Shaping an antibody against methyltransferase TdiE

A tryptophan in a loop, with glutamate-rich helices nearby, marks this site on methyltransferase TdiE from leotiomyceta. The binder is an antibody Fv.

Target sequence: MANCPLYRHLKPGGYIEQVEQGVVPKSDDGSTDGTIFEKWGQISVEAGEAFGKTLLIGDLARTKMIEAGFVDVVEERFKCPIGAWPKDPHLKELGRYNYLQWEEGIEGWTMMLLTKILGWQRIEVEVYLAQMRQGLRNRNIHAYQEITIVYGRKPLPGEP

Starting design: VH: QVQLQESGPGLVKPSETLSLTCAVSGYSISDILLWGWIRQPPGKGLEWIGSINSSGITYYNPSLKSRVTISVDTSKNQFSLKLSSVTAADTAVYYCAGRSTIDWESHNWGQGTLVTVSS VL: QSVLTQPPSVSAAPGQKVTISCSGSSSNLGNRFISWYQQLPGTAPKRLIYDNSKRPSGIPDRFSGSKSGTSATLGITGLQTGDEADYYCGTDSYTKIGVFGGGTKLEIK

Computed backbone of the complex, before any changes:
């Protein structure tokens, strides 16, 4: 179970769903400010922008889903904790799984992008990832990942 | 210690190409993370022109994008700026700058060189 | 295009404290690290603050920086006549080498 439990919202059944996982960790109490999470957020956004200049493919959005003819289009946003820092048992469980996803995944997510797009040396990426893993273990950083879910229904025959 | 030095003509005629070189000493340009150009028109603020990274990927200010070329010459340990079709609005002090590590403390600036665009 | 906003000028007497503000949006300031630069007349900019609040070696502690929300502040205490300069905020960038505010002229009366 390496993925965020919010994957359960990607159910079929006559609907199409698009899930966007935010790349910028956020906090409600400012505990991410000045930490490696803020640096991760900036690096990820800038690297993604640089990569996107070579790939001109937009994500599905509410507007694009409506333009394609889907109806009853809904956009929902969720805070998925990174780490077991929440007191609420369900959020704590979500945070524990999301922590494992980040701990196991961040090297694979970033190595090519940071070395090939941003021009970092491999050793610099490894130092950076060690700092990020240290931040992931810090329970005083109340970080969450914002998950956006857009879903819509394919109209039935004869529906306008 | 990393040192950067701009060089090039101090006077450029309108419609011609402004061409500057930044010589890097104390460090191999092949080991840089990011190098770039910033300018400052007389009496005005700082404006980012463009950057190039160690993979050769360039980033340009959208307002200048069609006129800017930044390139690297590893054999001379230099990187360069070309700005085509200049006007009097391109008169400025031009700075090269570079960052050798992921930490911002390693960010270095050249001393700057004034380029005047005048007939 | 600069979207970071600074007051055009501030003034204070020697020995006093002054603050210089820098405001922006979530995308160009709130989610980014901020540096502050001092530019004395006729010289290249000198970095006073990086990573929002850290001082490079050799910068005295009377210079301080902070960021909250979409606003950043440079604080200067114990003002000296040699502090008369232009001050710039800038976002630290991994692709652009730097993105700058419009600058603030500090006048010492």
């Amino acid at each position: 179970m390496a993925n965020c439990p919010l994957y359960r919202h990607l159910k079929p059944g006559g609907y199409i769903e698009q899930v966007e996982q935010g790349v910028v960790p956020k906090s409600d109490d400012g505990s991410t400010d000045g930490t490696i999470f803020e640096k991760w957020g900036q690096i990820s956004v800038e690297a993604g922008e640089a990569f996107g200049k070579t790939l001109l493919i937009g994500d599905l959005a509410r507007t694009k889903m409506i333009e394609a003819g889907f109806v009853d289009v809904v956009e929902e946003r969720f805070k998925c904790p990174i780490g077991a820092w929440p007191k609420d048992p369900h959020l704590k469980e979500l945070g524990r799984y999301n922590y494992l996803q980040w701990e196991e995944g961040i090297e694979g997510w970033t190595m090519m992008l940071l070395t090939k797009i941003l021009g970092w040396q491999r050793i610099e990426v490894e130092v950076y990832l060690a700092q990020m893993r240290q931040g992931l273990r810090n329970r005083n950083i109340h970080a969450y990942q914002e998950i956006t879910i857009v879903y819509g229904r394919k109209p039935l025959p004869g529906e306008p | 210690q990393v040192q950067l030095q701009e060089s090039g003509p101090g006077l450029v005629k309108p419609s011609e190409t402004l061409s500057l070189t930044c010589a890097v000493s104390g460090y191999s340009i092949s080991d840089i993370l990011l190098w770039g150009w910033i300018r400052q028109p007389p009496g005005k603020g700082l404006e980012w022109i463009g950057s190039i990274n160690s993979s050769g990927i360039t980033y340009y200010n959208p307002s200048l994008k069609s006129r800017v070329t930044i390139s690297v010459d590893t054999s001379k340990n230099q990187f360069s700026l070309k700005l085509s079709s200049v006007t009097a609005a391109d008169t400025a002090v031009y700075y090269c700058a570079g960052r050798s590590t992921i930490d911002w403390e390693s960010h270095n600036w050249g001393q700057g060189t004034l380029v005047t665009v005048s007939s | 295009q600069s979207v970071l906003t600074q007051p055009p000028s501030v003034s204070a007497a020697p020995g006093q404290k002054v603050t210089i503000s820098c405001s922006g949006s979530s995308s160009n300031l709130g989610n980014r690290f901020i540096s502050w630069y001092q530019q004395l007349p006729g010289t290249a900019p000198k970095r006073l603050i990086y990573d929002n609040s850290k001082r490079p070696s050799g910068i005295p502690d009377r210079f301080s920086g902070s960021k909250s929300g979409t606003s950043a502040t440079l604080g200067i205490t114990g003002l000296q006549t040699g502090d008369e300069a232009d001050y710039y905020c800038g976002t630290d960038s991994y692709t652009k080498i730097g993105v700058f505010g419009g600058g603030t002229k500090l006048e010492i009366k």

All structures and outcomes here come from computer prediction, not from laboratory measurement. Numbering is sequential along each chain. Antibody residues are labelled heavy or light, and all others belong to the target.

At the start, heavy CDR2 hydrogen-bonds to the backbone between T115 and G119, heavy I102 rests on W120, and the light chain follows the helix from E38 to E46. Each mutant is compared with the parent, the best design so far.

What do heavy L33V, heavy I57T, heavy Y59T and light S93N do together?

Result: Predicted affinity is about the same, and the parent stays. The smaller heavy side chains give up packing against W120, E124, I117 and A50, while light N93 touches E46 without the serine's hydrogen bond. The pose shifts, and new hydrogen bonds to G119 and Q121 may compensate.

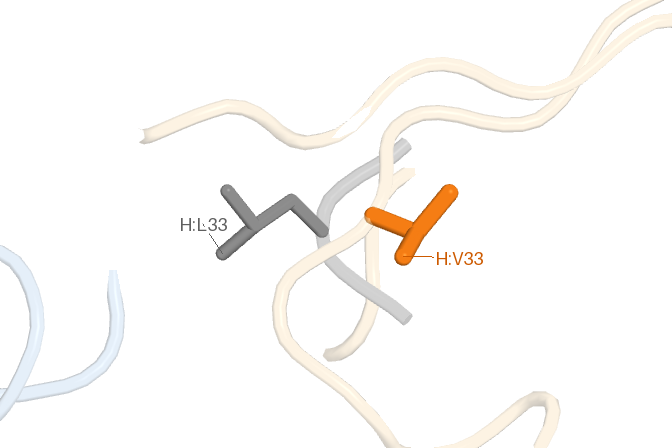
Heavy L33V, with the old binder overlaid on the new pose, the old side chain gray and the new orange; target residues, elsewhere blue, are too distant to draw. Dashes in these pictures mark polar contacts in a single prediction; the discussion ignores those that don't recur across predictions.

What happens with light S93R?

Result: Predicted affinity decreases sharply. The serine hydrogen-bonds to E46, and although arginine could in principle pair with that glutamate, the mutant has no reliable pose, so its contacts cannot explain the loss.

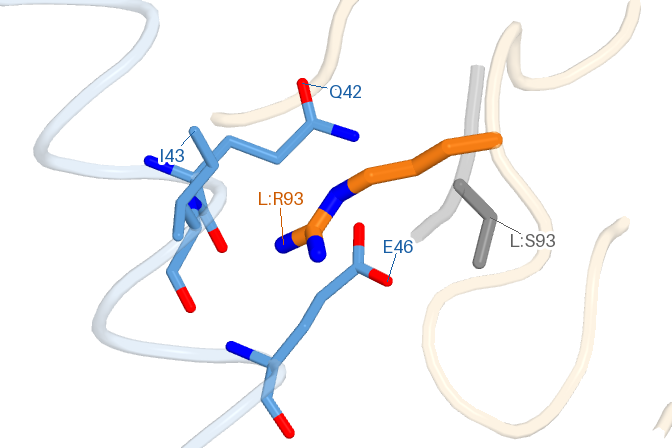
Light S93R, overlaid on the parent's pose, with Q42, I43 and E46.

What happens with heavy S54R?

Result: The modelled interaction gets stronger, and this mutant becomes the parent. Arginine keeps the hydrogen bond to the G119 backbone, lies against G119 and Q121, and forms a salt bridge with E124. Its reach and positive charge probably outweigh the packing that heavy L33 loses at E124.

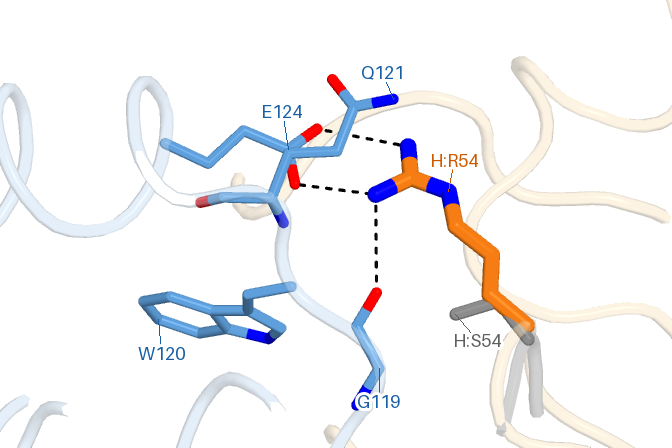
Heavy S54R with G119, W120, Q121 and E124.

How does light F33M fare?

Result: Predicted affinity holds roughly level, and the replacement is not kept. Methionine reproduces the ring's contacts with E38 and K39, and the backbone hydrogen bond to Q42 survives, suggesting that an aromatic ring is unnecessary here.

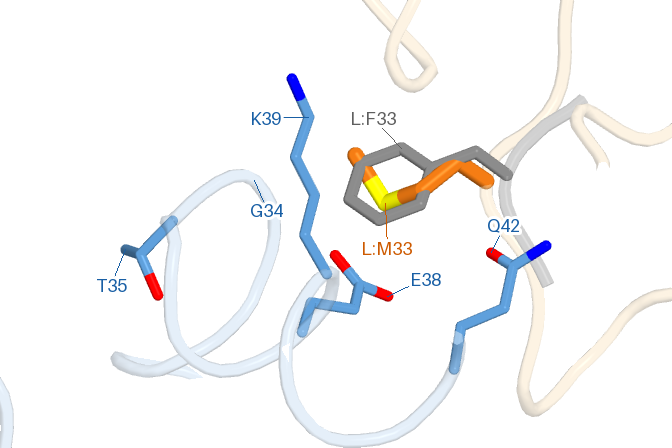
Light F33M with E38, K39 and Q42.

What about heavy T101R with light N31Y, light R32T and light F33L?

Result: Predicted affinity increases, and all four pass into the parent. Where asparagine only grazes Q42, light Y31 reaches V45 and L56, a hydrophobic patch suited to its ring. Light T32 still touches Q42 but gives up salt bridges to E46 and E49, light L33 adds packing against Q42, and heavy residue 101 stays out of steady contact. Heavy CDR2 loses hydrogen bonds to T115 and I117. The new packing may outweigh these losses, though no single replacement can be credited.

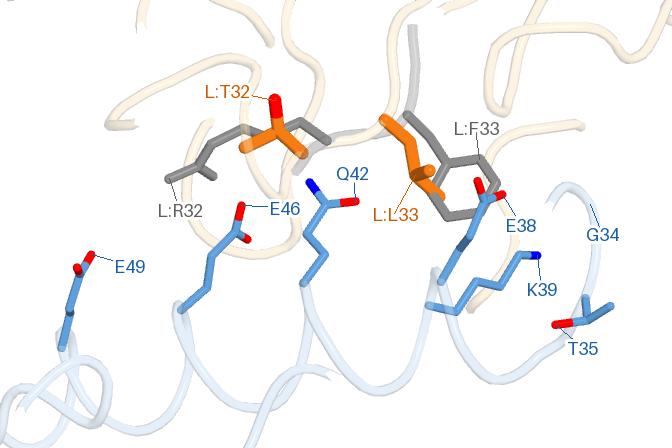
Light F33L and light R32T with E38, K39, Q42, E46 and E49.

What follows from light Y31L, light D92G, light S93N and light T95S?

Result: The modelled interaction gets much weaker. Light L31 retains L56 but loses V45, light G92 loses the backbone hydrogen bond to Q42, and light N93 makes no lasting contact. Light S95 gains hydrogen bonds to E46, yet thinner packing and a more flexible loop may cost more.

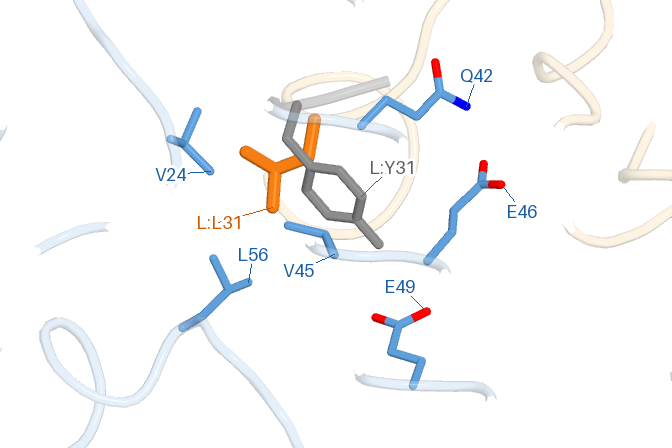
Light Y31L with V24, Q42, V45 and L56.

How do heavy R54L, heavy Y59I and light S93Y compare with the parent?

Result: Predicted affinity is lower. Heavy L54 loses the E124 salt bridge and the G119 contacts, and heavy I59 loses the tyrosine's packing and hydrogen bond at A50. Light Y93 and its neighbours gain contacts with E46, apparently too little to compensate.

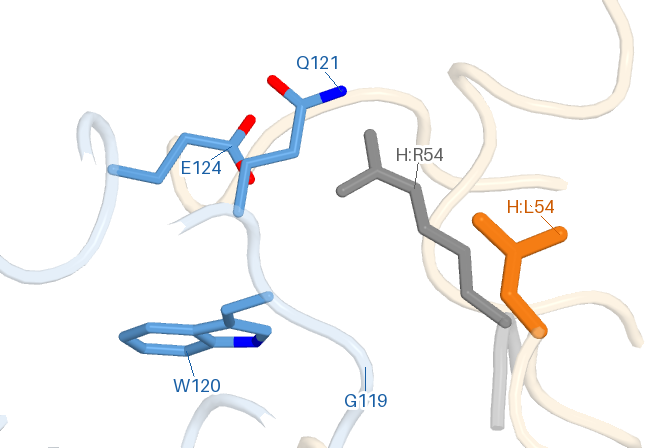
Heavy R54L with G119, W120, Q121 and E124.

What does heavy W104F do?

Result: Predicted affinity is essentially unchanged, so the parent stands. Tryptophan has no steady contact here and phenylalanine merely brushes Q42, so little is gained or lost.

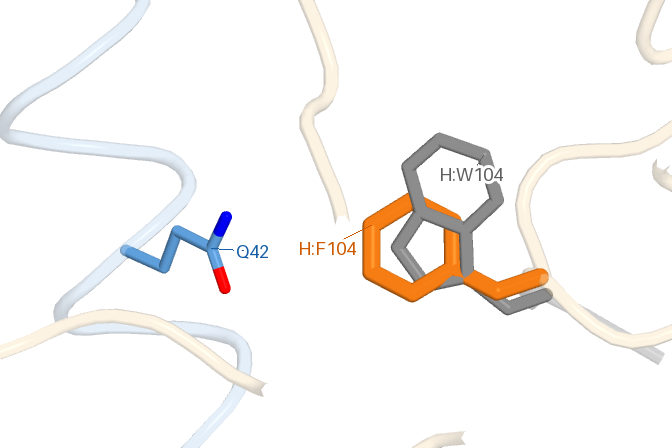
Heavy W104F with Q42.

What comes of heavy D103P, light N52V and light D92N?

Result: The modelled interaction gets weaker. Heavy P103 and light V52 lose faint contacts with K39 and E38 respectively, while light N92 keeps its backbone bond to Q42. Heavy I102 also leaves W120, and heavy S55 loses its bond to K116, despite gains elsewhere. Proline may reshape heavy CDR3, but its effect is not isolated.

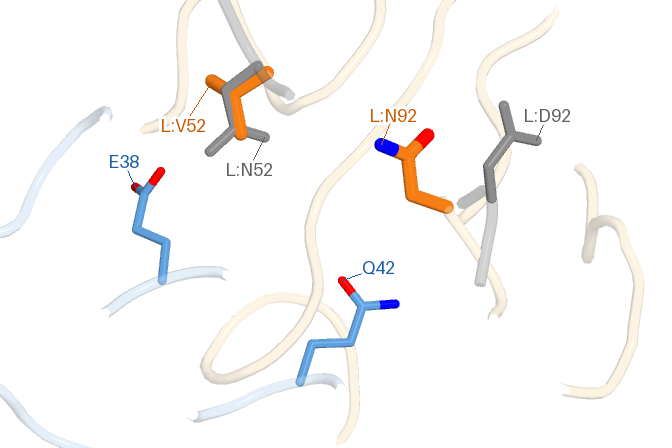
Light D92N and light N52V with E38 and Q42.

What about heavy L33T with light L33W, light N52R and light S93T?

Result: Predicted affinity decreases. Light R52 gains a salt bridge to E38 and light T93 rests against E46, but light W33 loses packing with K39 and Q42. Heavy residue 33 remains peripheral. Tryptophan may fit the helix poorly, though these mixed contacts leave the cause open.

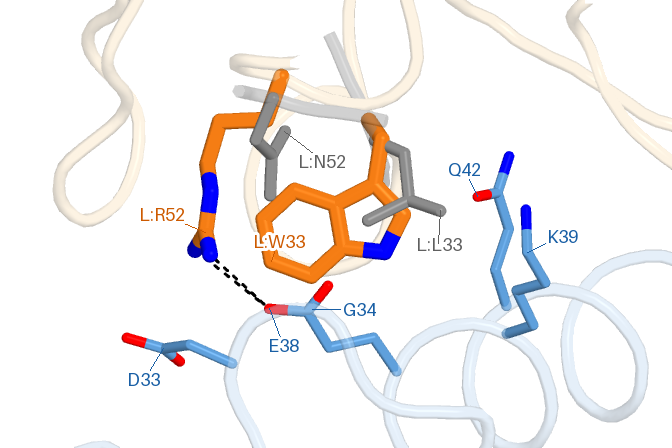
Light L33W and light N52R with E38, K39 and Q42.

How do heavy D31S, heavy W104F and light G98S fare?

Result: Predicted affinity is higher, making this mutant the parent. Heavy F104 now sits against Q42, and light N52 gains a hydrogen bond to E38. Neither of the other replaced positions has steady target contact before or after. Since heavy W104F alone is neutral, one or both serines may help indirectly, perhaps through loop shape.

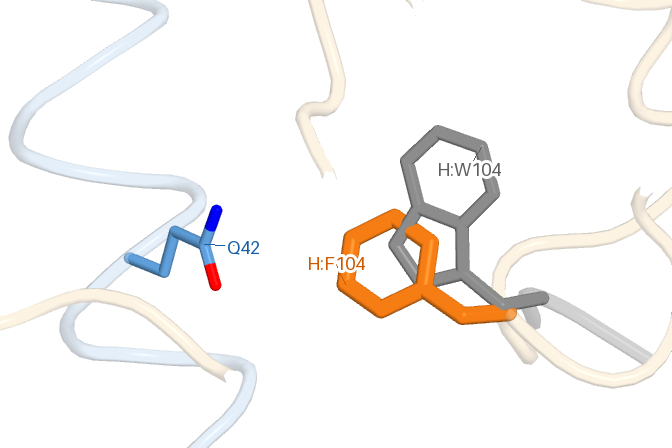
Heavy W104F with Q42.

What do heavy L33F, heavy F104Y and light T95V bring?

Result: The modelled interaction becomes weaker. Heavy F33 gains packing with W120, heavy Y104 trades packing against Q42 for a hydrogen bond, and light V95 eases away from E46. Losing threonine's hydroxyl beside a glutamate could matter, but the contacts single out no cause.

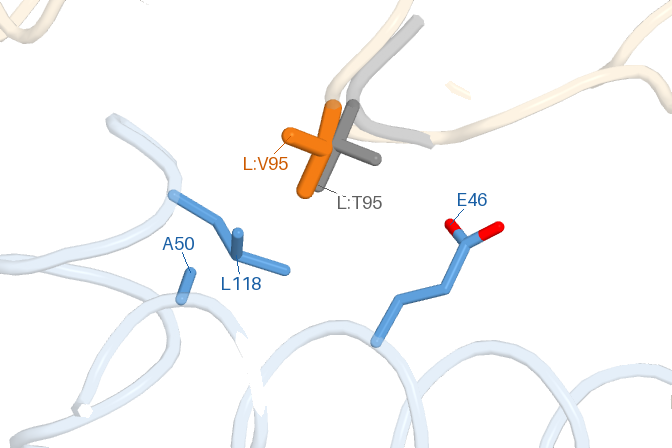
Light T95V with E46, A50 and L118.

What is the effect of heavy E105D?

Result: Predicted affinity barely moves, and the parent is retained. The side chain shortens but keeps its charge, and neither version steadily touches the target.

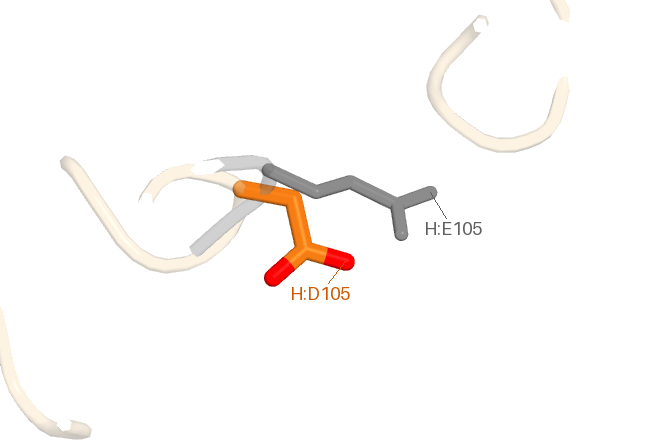
Heavy E105D, with no target residue near enough to draw.

What happens with heavy S55W, light T32I and light L33V?

Result: Predicted affinity is lower. Heavy W55 exchanges the serine's hydrogen bonds to the K116 and G119 backbone for a bond to T115 and packing against G119. Light I32 loosens from Q42, and light V33 shifts its packing from E38 to Q42. Heavy I57 leaves I117 and heavy F104 leaves Q42, suggesting a wider disturbance of the fit.

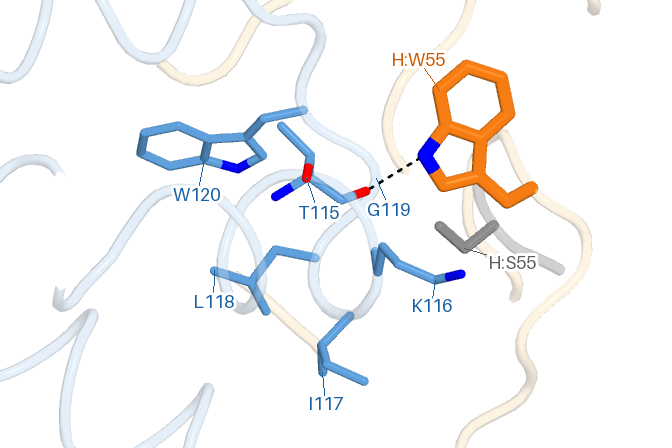
Heavy S55W with the stretch from T115 to W120.

The best design overall carries heavy D31S, S54R, T101R and W104F, and light N31Y, R32T, F33L and G98S. Its predicted affinity is much higher than the starting design's, and its interface is confidently modelled.

Final design: VH: QVQLQESGPGLVKPSETLSLTCAVSGYSISSILLWGWIRQPPGKGLEWIGSINRSGITYYNPSLKSRVTISVDTSKNQFSLKLSSVTAADTAVYYCAGRSRIDFESHNWGQGTLVTVSS VL: QSVLTQPPSVSAAPGQKVTISCSGSSSNLGYTLISWYQQLPGTAPKRLIYDNSKRPSGIPDRFSGSKSGTSATLGITGLQTGDEADYYCGTDSYTKISVFGGGTKLEIK

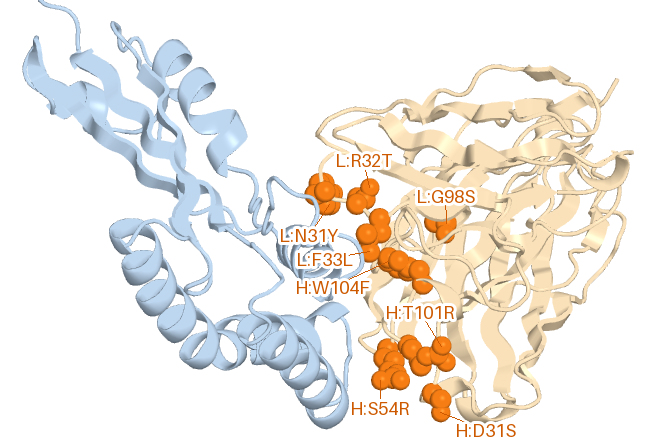
The final complex, with the target pale blue, the binder pale orange and side chains that differ from the start as orange spheres.

What does this target want from a binder? On the heavy chain, the predictions favor a long, positive side chain at heavy 54 to reach E124, and small polar ones at heavy 53 and 55 to bond with the backbone from K116 to G119. Hydrophobic or aromatic groups surround them: heavy I57 on I117, heavy Y59 on A50, heavy I102 on W120 and, alongside the two serine replacements, heavy F104 on Q42.

On the light chain, they favor an aromatic ring at light 31 over V24, V45 and L56, a hydrophobic side chain at light 33 beside E38, and light Y94 against Q42 and I43. Backbone bonds from light 33 and 92 hold Q42, light D51 and light N52 meet K39 and E38, and small hydroxyl-bearing residues at light 93 and 95 face E46.

The clearest thing to avoid is arginine at light 93. Tryptophan at heavy 55 or light 33, leucine at heavy 54 or light 31, glycine at light 92 and proline at heavy 103 are also suspect, though each appears only in combination with other replacements.